# Mutating a minibinder against a Propionibacteriaceae HIT family protein

Target HIT family protein: MSCVFCSIAEGGIPADVVARDQTGLAFLDLHPKQPGHTLVIPREHVRDLGDGAAAFARIAPLVTSTVARLKAKLGASGIKLVVNSGAEAGQEVFHLHVHLVPFYGQSEKPADREAVVGLLCGDA

Starting minibinder: SKKAIEKQKKIYNEIMEFLENPENVKKVAKSLGKEKGKKFLEVHKEFVKLKEKVEKNEAFDEKEQAIMYTAEMNVRRFIRRQAQ

Structure prediction before any mutation:
């Protein structure tokens, strides 16, 4: 299988998983813009938002529950949702993914990835 | 994009610096257990081949993205766990 996000969803490539259900998987971005930057993907391979309306709708509960988890566990005060649809918009992996980017305002951020993993993923 | 290519090159070089030491390759493979370690050794072999595209500032295709991601994830996870 050549799609990296399909492989992550199937368990073929390791990821720091934040949440999952029948529709999709939420896992930490390897290159976070803020501590806790998370990607939410459908398990189903759809290339982008334009091809993936049904899959996008199906993962919406996972997106919202993951937003709540990031706020509760990391102390984030806001979460920015970004979908880059198409190469011109900066899409580099052609499997639909929703970026959840935490913002902390005046609150203290997690210090590093290890702290984030400990708070969200249950791994030691 | 040009920014994405520059980021790709920086990350590749960082991970390759760690993996160019054969003892580190062996340690990562061992830490993953027999089956996942065997897969990692195959991934490492393909990861080394990516150097040509990195030096040419070329974008990775889907298979190459998977190789790059897998190598990086396993290395970073290994280093993080050694610190615990």
């Amino acid at each position: 299988m050549s799609c990296v996000f399909c492989s992550i969803a199937e368990g073929g490539i390791p990821a720091d998983v934040v949440a999952r259900d029948q529709t999709g998987l939420a896992f930490l971005d390897l290159h976070p813009k803020q501590p806790g930057h998370t990607l939410v993907i459908p398990r189903e391979h759809v290339r982008d938002l334009g091809d993936g309306a049904a899959a996008f709708a199906r993962i919406a509960p996972l997106v919202t529950s993951t937003v709540a988890r990031l706020k509760a566990k990391l102390g984030a005060s806001g979460i920015k949702l970004v979908v880059n649809s198409g190469a011109e918009a900066g899409q580099e992996v052609f499997h639909l993914h929703v970026h959840l980017v935490p913002f902390y305002g005046q609150s203290e951020k997690p210090a590093d990835r290890e702290a984030v993993v400990g708070l969200l993923c249950g791994d030691a | 994009s040009k920014k994405a290519i520059e980021k790709q090159k920086k990350i590749y070089n960082e991970i390759m610096e760690f993996l160019e030491n054969p003892e580190n390759v062996k340690k990562v493979a061992k830490s993953l257990g027999k089956e996942k370690g065997k897969k990692f050794l195959e991934v490492h072999k393909e990861f080394v081949k990516l150097k040509e595209k990195v030096e040419k500032n070329e974008a990775f295709d889907e298979k190459e993205q998977a190789i790059m991601y897998t190598a990086e994830m396993n290395v970073r996870r290994f280093i993080r766990r050694q610190a615990q």

All structures here are computed, and every binding change reflects how a prediction model scores the interface, with nothing measured.

## Methionine 73 to tyrosine, asparagine 74 to tyrosine

On binder helix 4, Met73 packs against the target's Pro14, Ala15 and Leu30, while Asn74 grazes Pro14. What do two tyrosines do?

The modelled interaction gets much stronger, making this the baseline. Both rings pack on Pro14, and Tyr73 also touches Ala15 and hydrogen-bonds to target Asp16. Aromatic surface with a polar tip probably suits this loop, though the mutations share the credit.

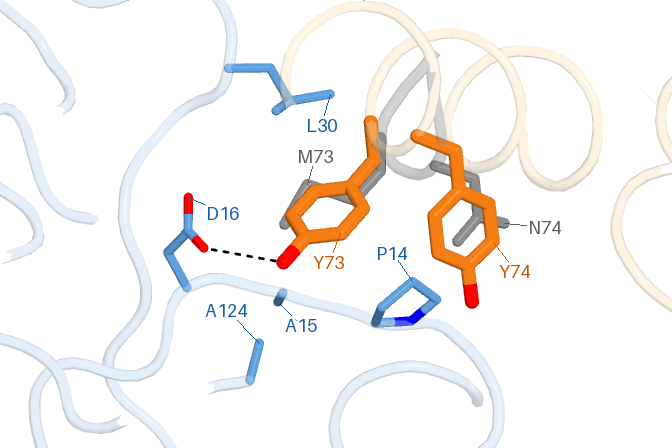
Tyrosines 73 and 74 near Pro14, Ala15 and Asp16, with old side chains gray, new ones orange and target residues blue. Only one of the repeated predictions is pictured each time, with dashes for its possible hydrogen bonds; the discussion ignores those that don't recur across predictions.

## Arginine 80 to histidine

The binder's Arg80 forms a salt bridge with target Glu114, beside the like-charged Arg113. Can histidine stand in?

The mutant is inferior by the score. His80 touches both residues without the salt bridge, and new bridges from binder Arg77 apparently fail to compensate.

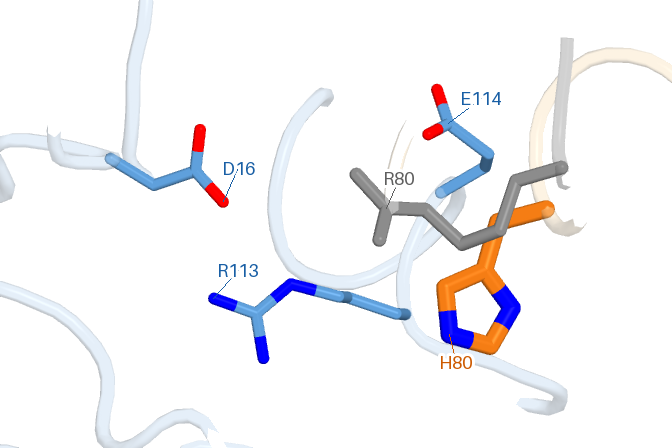
Arginine 80 to histidine, with Asp16, Arg113 and Glu114.

## Alanine 4 to valine, glutamate 72 to histidine

Binder Ala4 touches target Glu92, while Glu72 packs on target Leu30 and His31, hydrogen-bonding to the latter. How do these swaps fare?

The modelled interaction weakens sharply. Val4 keeps its contact, but His72 loses His31, the likelier cause.

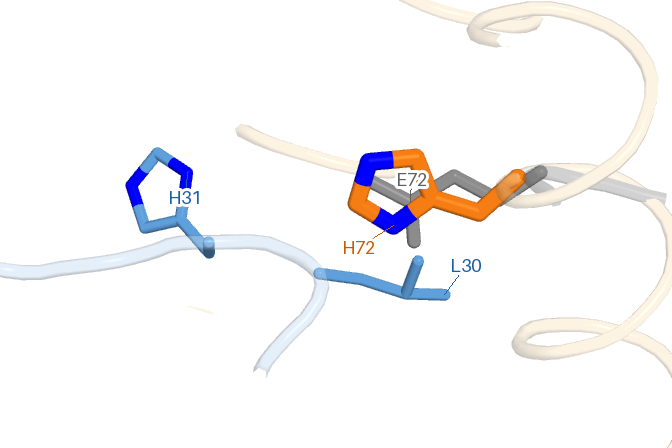
Glutamate 72 to histidine, with Leu30 and His31.

## Arginine 77 to isoleucine, arginine 80 to glutamine

Binder Arg77 has no steady partner, while Arg80 pairs with target Glu114. What if both charges go?

This mutant scores as far inferior. Ile77 only brushes target Asp16 and Arg113, and Gln80 touches just Arg113. Losing the salt bridge again seems costly.

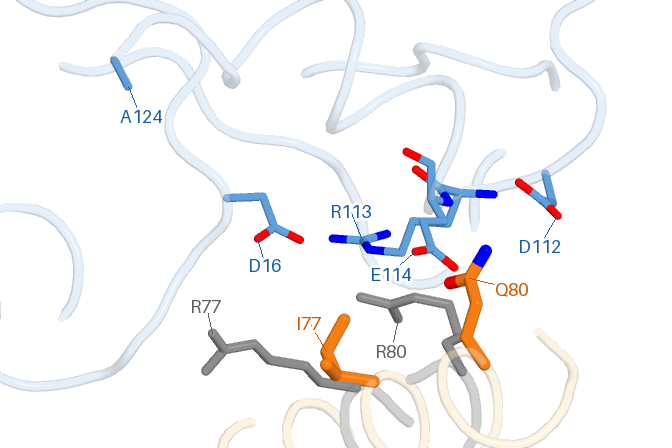
Isoleucine 77 and glutamine 80, with Asp16, Arg113 and Glu114.

## Glutamate 62 to asparagine, threonine 70 to isoleucine

Binder Glu62 rests on target Cys3, and Thr70 skims Ile13 and Pro14. What follows from changing both?

The modelled interaction gets weaker. Ile70 packs on Ile13, but Asn62 has no steady contact. The binder shifts, gaining some contacts while losing others with target Leu30, His31 and Glu92, which may explain the decline.

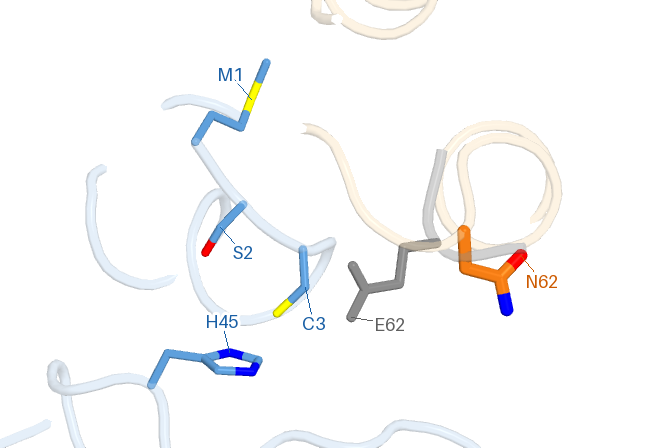
Glutamate 62 to asparagine, with Ser2, Cys3 and His45.

## Lysine 63 to leucine, alanine 66 to threonine, glutamate 72 to proline

Binder Lys63 makes no steady contact, Ala66 sits on target Val4, and Glu72 holds His31. Is this trio tolerated?

The score ranks it inferior. Leu63 stays unengaged, Thr66 packs on target Ile13, and Pro72 hardly reaches Leu30. Binder Arg76 now hydrogen-bonds to His31, but may not make up for the lost glutamate or a proline within the helix.

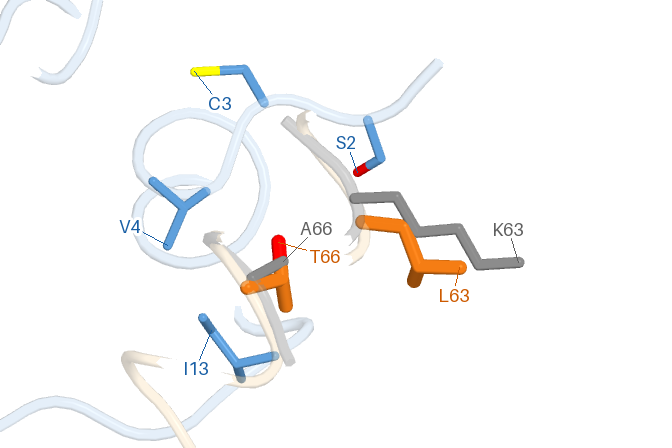
Leucine 63 and threonine 66, with Cys3, Val4 and Ile13.

## Tyrosine 69 to tryptophan

Binder Tyr69 lies against the target's hydrophobic Val4, Ile8, Ile13 and Leu30. Does a larger ring fit?

The modelled interaction gets stronger, and the mutant becomes the baseline. Trp69 keeps those contacts, reaches target Phe27 and hydrogen-bonds to Pro14's backbone. The indole seems to fill the patch better while supplying a donor.

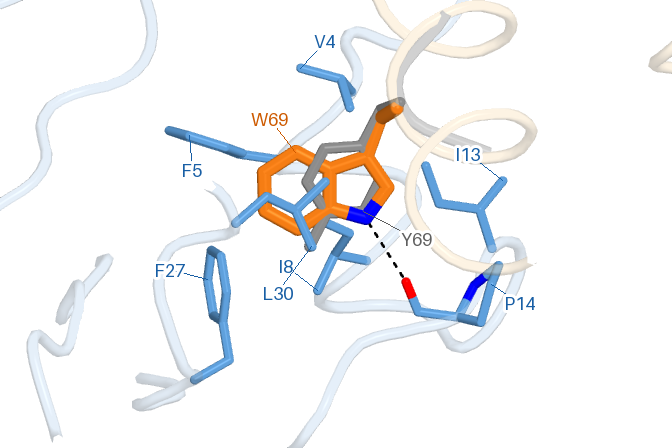
Tyrosine 69 to tryptophan, among Val4, Ile8, Ile13, Pro14, Phe27 and Leu30.

## Asparagine 13 to tyrosine, glutamate 17 to aspartate, glutamate 62 to aspartate

Of these binder residues, only Glu62 steadily touches the target, at Cys3. Do the swaps register?

The score is essentially unchanged, so the baseline stays. Asp62 preserves that contact, and the other two remain unengaged.

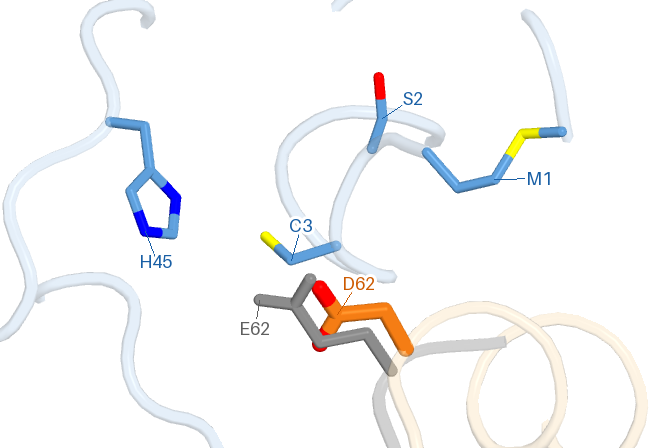
Glutamate 62 to aspartate, with Ser2, Cys3 and His45.

## Glutamate 72 to leucine, tyrosine 73 to isoleucine, arginine 81 to isoleucine

These binder residues make polar links to target His31, Asp16 and Glu114, respectively. Can hydrophobic side chains replace them?

The mutant is far inferior by the score, and the model cannot place it reliably. None of the replacements can make those links, a plausible reason.

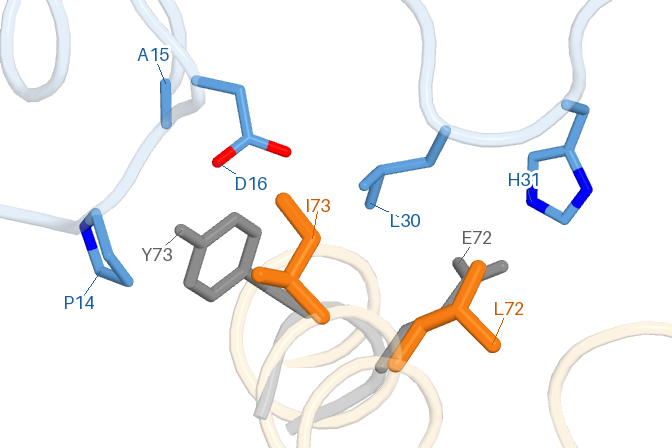
Leucine 72 and isoleucine 73 overlaid on the earlier pose, with Asp16, Leu30 and His31.

## Tryptophan 69 to phenylalanine

Binder Trp69 spans the target's hydrophobic patch and bonds to Pro14's backbone. Will phenylalanine serve?

The modelled interaction weakens. Phe69 lacks both the Phe27 contact and the hydrogen bond, as tyrosine did, suggesting that these give tryptophan its edge.

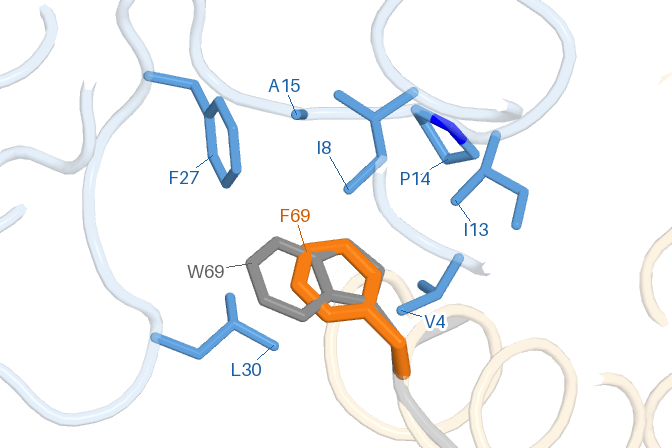
Tryptophan 69 to phenylalanine, with Ile13, Pro14, Phe27 and Leu30.

## Asparagine 13 to tyrosine

Asn13, on binder helix 1, has no steady target contact. What does tyrosine do alone?

The score holds about level. Tyr13 finds no partner either, and is not kept.

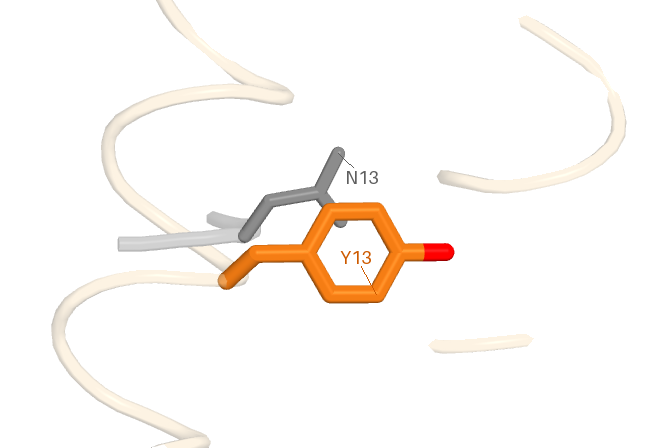
Asparagine 13 to tyrosine, with no target residue close enough to draw.

## Threonine 70 to alanine

Binder Thr70 now packs on target Pro14. Does trimming it matter?

The modelled interaction is much the same, leaving the baseline in place. Ala70 touches Ile13 instead, so threonine's hydroxyl appears dispensable.

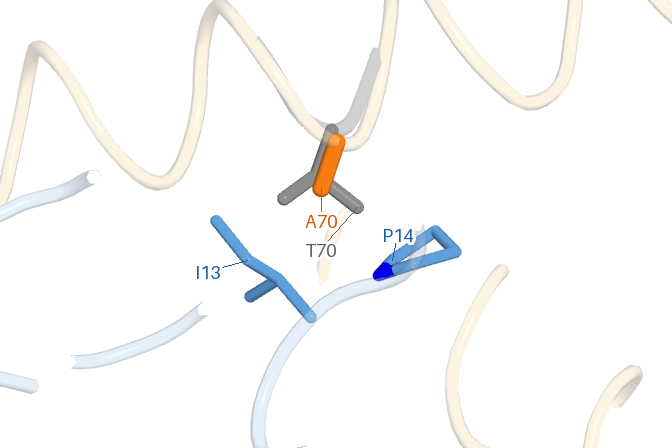
Threonine 70 to alanine, with Ile13 and Pro14.

## Alanine 66 to serine

Binder Ala66 rests against target Val4. What does a hydroxyl change?

Little, by the score, and alanine stays. Ser66 lightly touches target Cys3, Val4, Ser7 and Ile13, and seems small enough to fit.

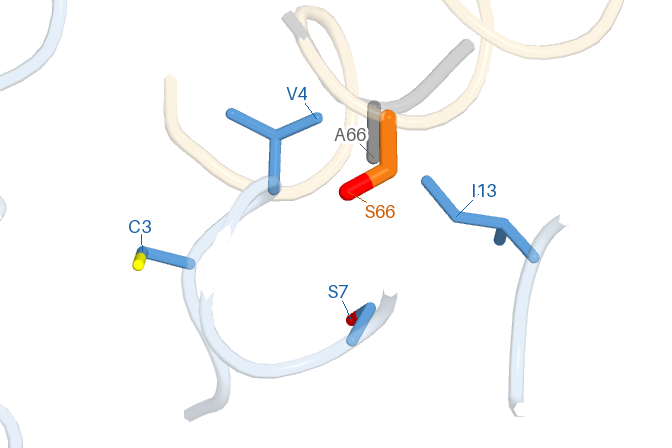
Alanine 66 to serine, with Cys3, Val4, Ser7 and Ile13.

## Alanine 66 to serine, tyrosine 74 to phenylalanine

Binder Ala66 and Tyr74 contact target Val4 and Pro14, respectively. How does moving a hydroxyl between them fare?

The modelled interaction gets much weaker. Ser66 hydrogen-bonds to the target backbone and Phe74 packs on Ile13 and Pro14, but the binder shifts and loses its Glu92 contacts. Serine alone was neutral, implicating Phe74 or the combination, though Tyr74's contacts do not explain why.

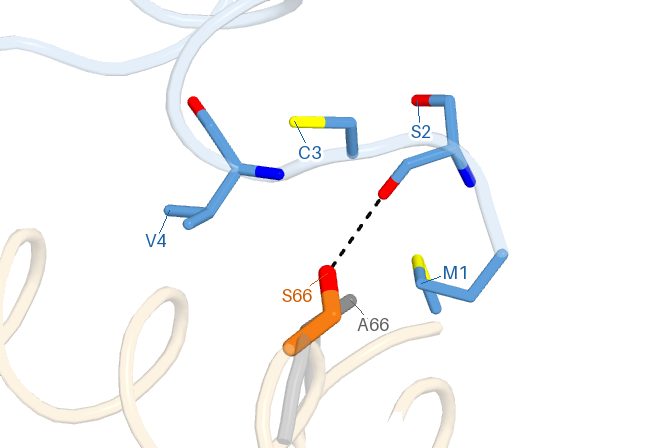
Alanine 66 to serine near Ser2 and Val4, with the old binder laid onto the new pose.

## Glutamate 62 to lysine, glutamate 72 to valine, arginine 80 to tyrosine

These binder residues engage target Cys3, His31 and Glu114, respectively. What happens when one charge reverses and two disappear?

The mutant is far inferior by the score, with no dependable placement. Removing the partners of His31 and Glu114 probably contributes.

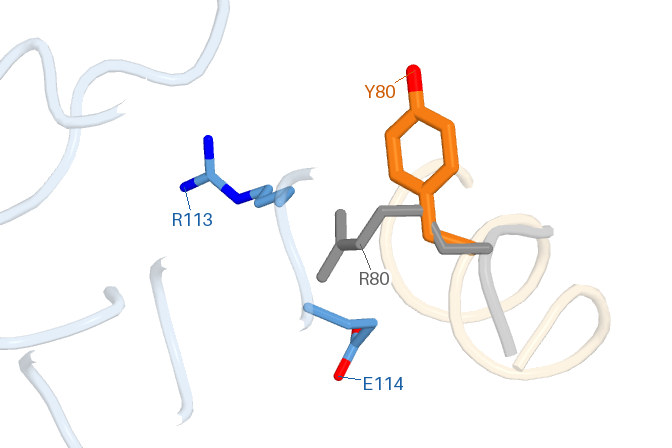
Arginine 80 to tyrosine overlaid on the earlier pose, with Arg113 and Glu114.

## Isoleucine 11 to threonine, valine 43 to tryptophan, threonine 70 to proline

Binder Ile11 touches target His31, Thr70 touches Pro14, and Val43 on helix 3 has no steady contact. What does this combination bring?

The modelled interaction strengthens, and all three mutations are kept. Thr11 retains His31, while Trp43 and Pro70 both pack on Ile13 and Pro14. Fuller coverage of that loop may be responsible, though no mutation is tested alone.

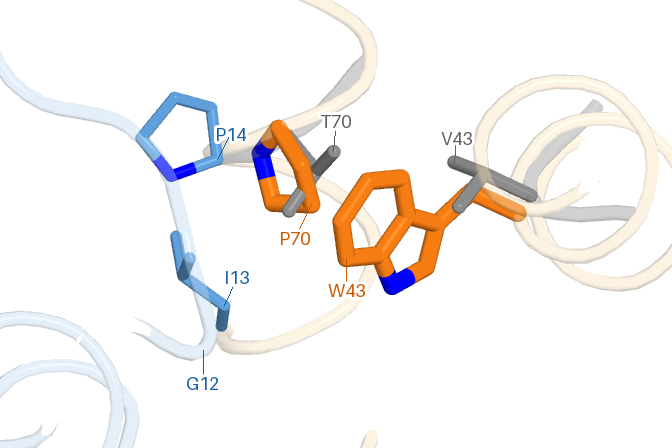
Tryptophan 43 and proline 70, with Gly12, Ile13 and Pro14.

## What this target wants

That last mutant is the overall best, far superior to the start by the score, with a confidently predicted interface.

Final minibinder: SKKAIEKQKKTYNEIMEFLENPENVKKVAKSLGKEKGKKFLEWHKEFVKLKEKVEKNEAFDEKEQAIMWPAEYYVRRFIRRQAQ

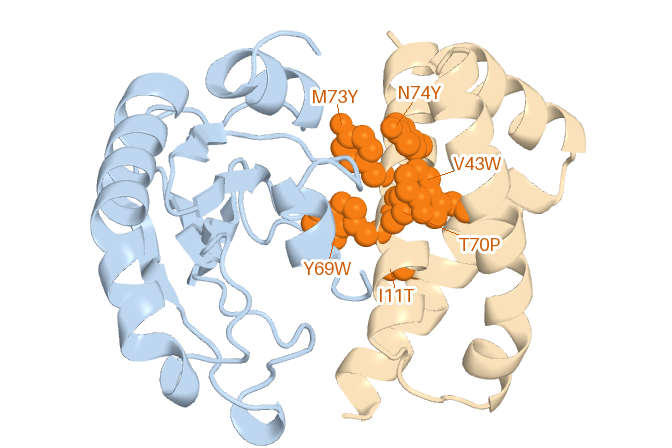
The final complex, with the target pale blue, the binder pale orange and mutated side chains as orange spheres.

The predictions favor a binder centered on helix 4, with tryptophan at 69 filling the target's hydrophobic patch and bonding to Pro14's backbone. Tyrosines at 73 and 74, joined by Trp43 and Pro70, cover the target loop from Ile13 to Asp16. Around this core, they favor polar partners: binder Glu72 for His31, Arg80 and Arg81 for Glu114, and Gln65 for Glu92's backbone. A small residue suits binder position 66, and either acid works at 62.

They argue against smaller rings at 69, replacing Arg80, and combinations that remove Glu72 or Tyr74's hydroxyl. Extra contacts also appear to be a poor trade when the binder shifts away from the target's Glu92.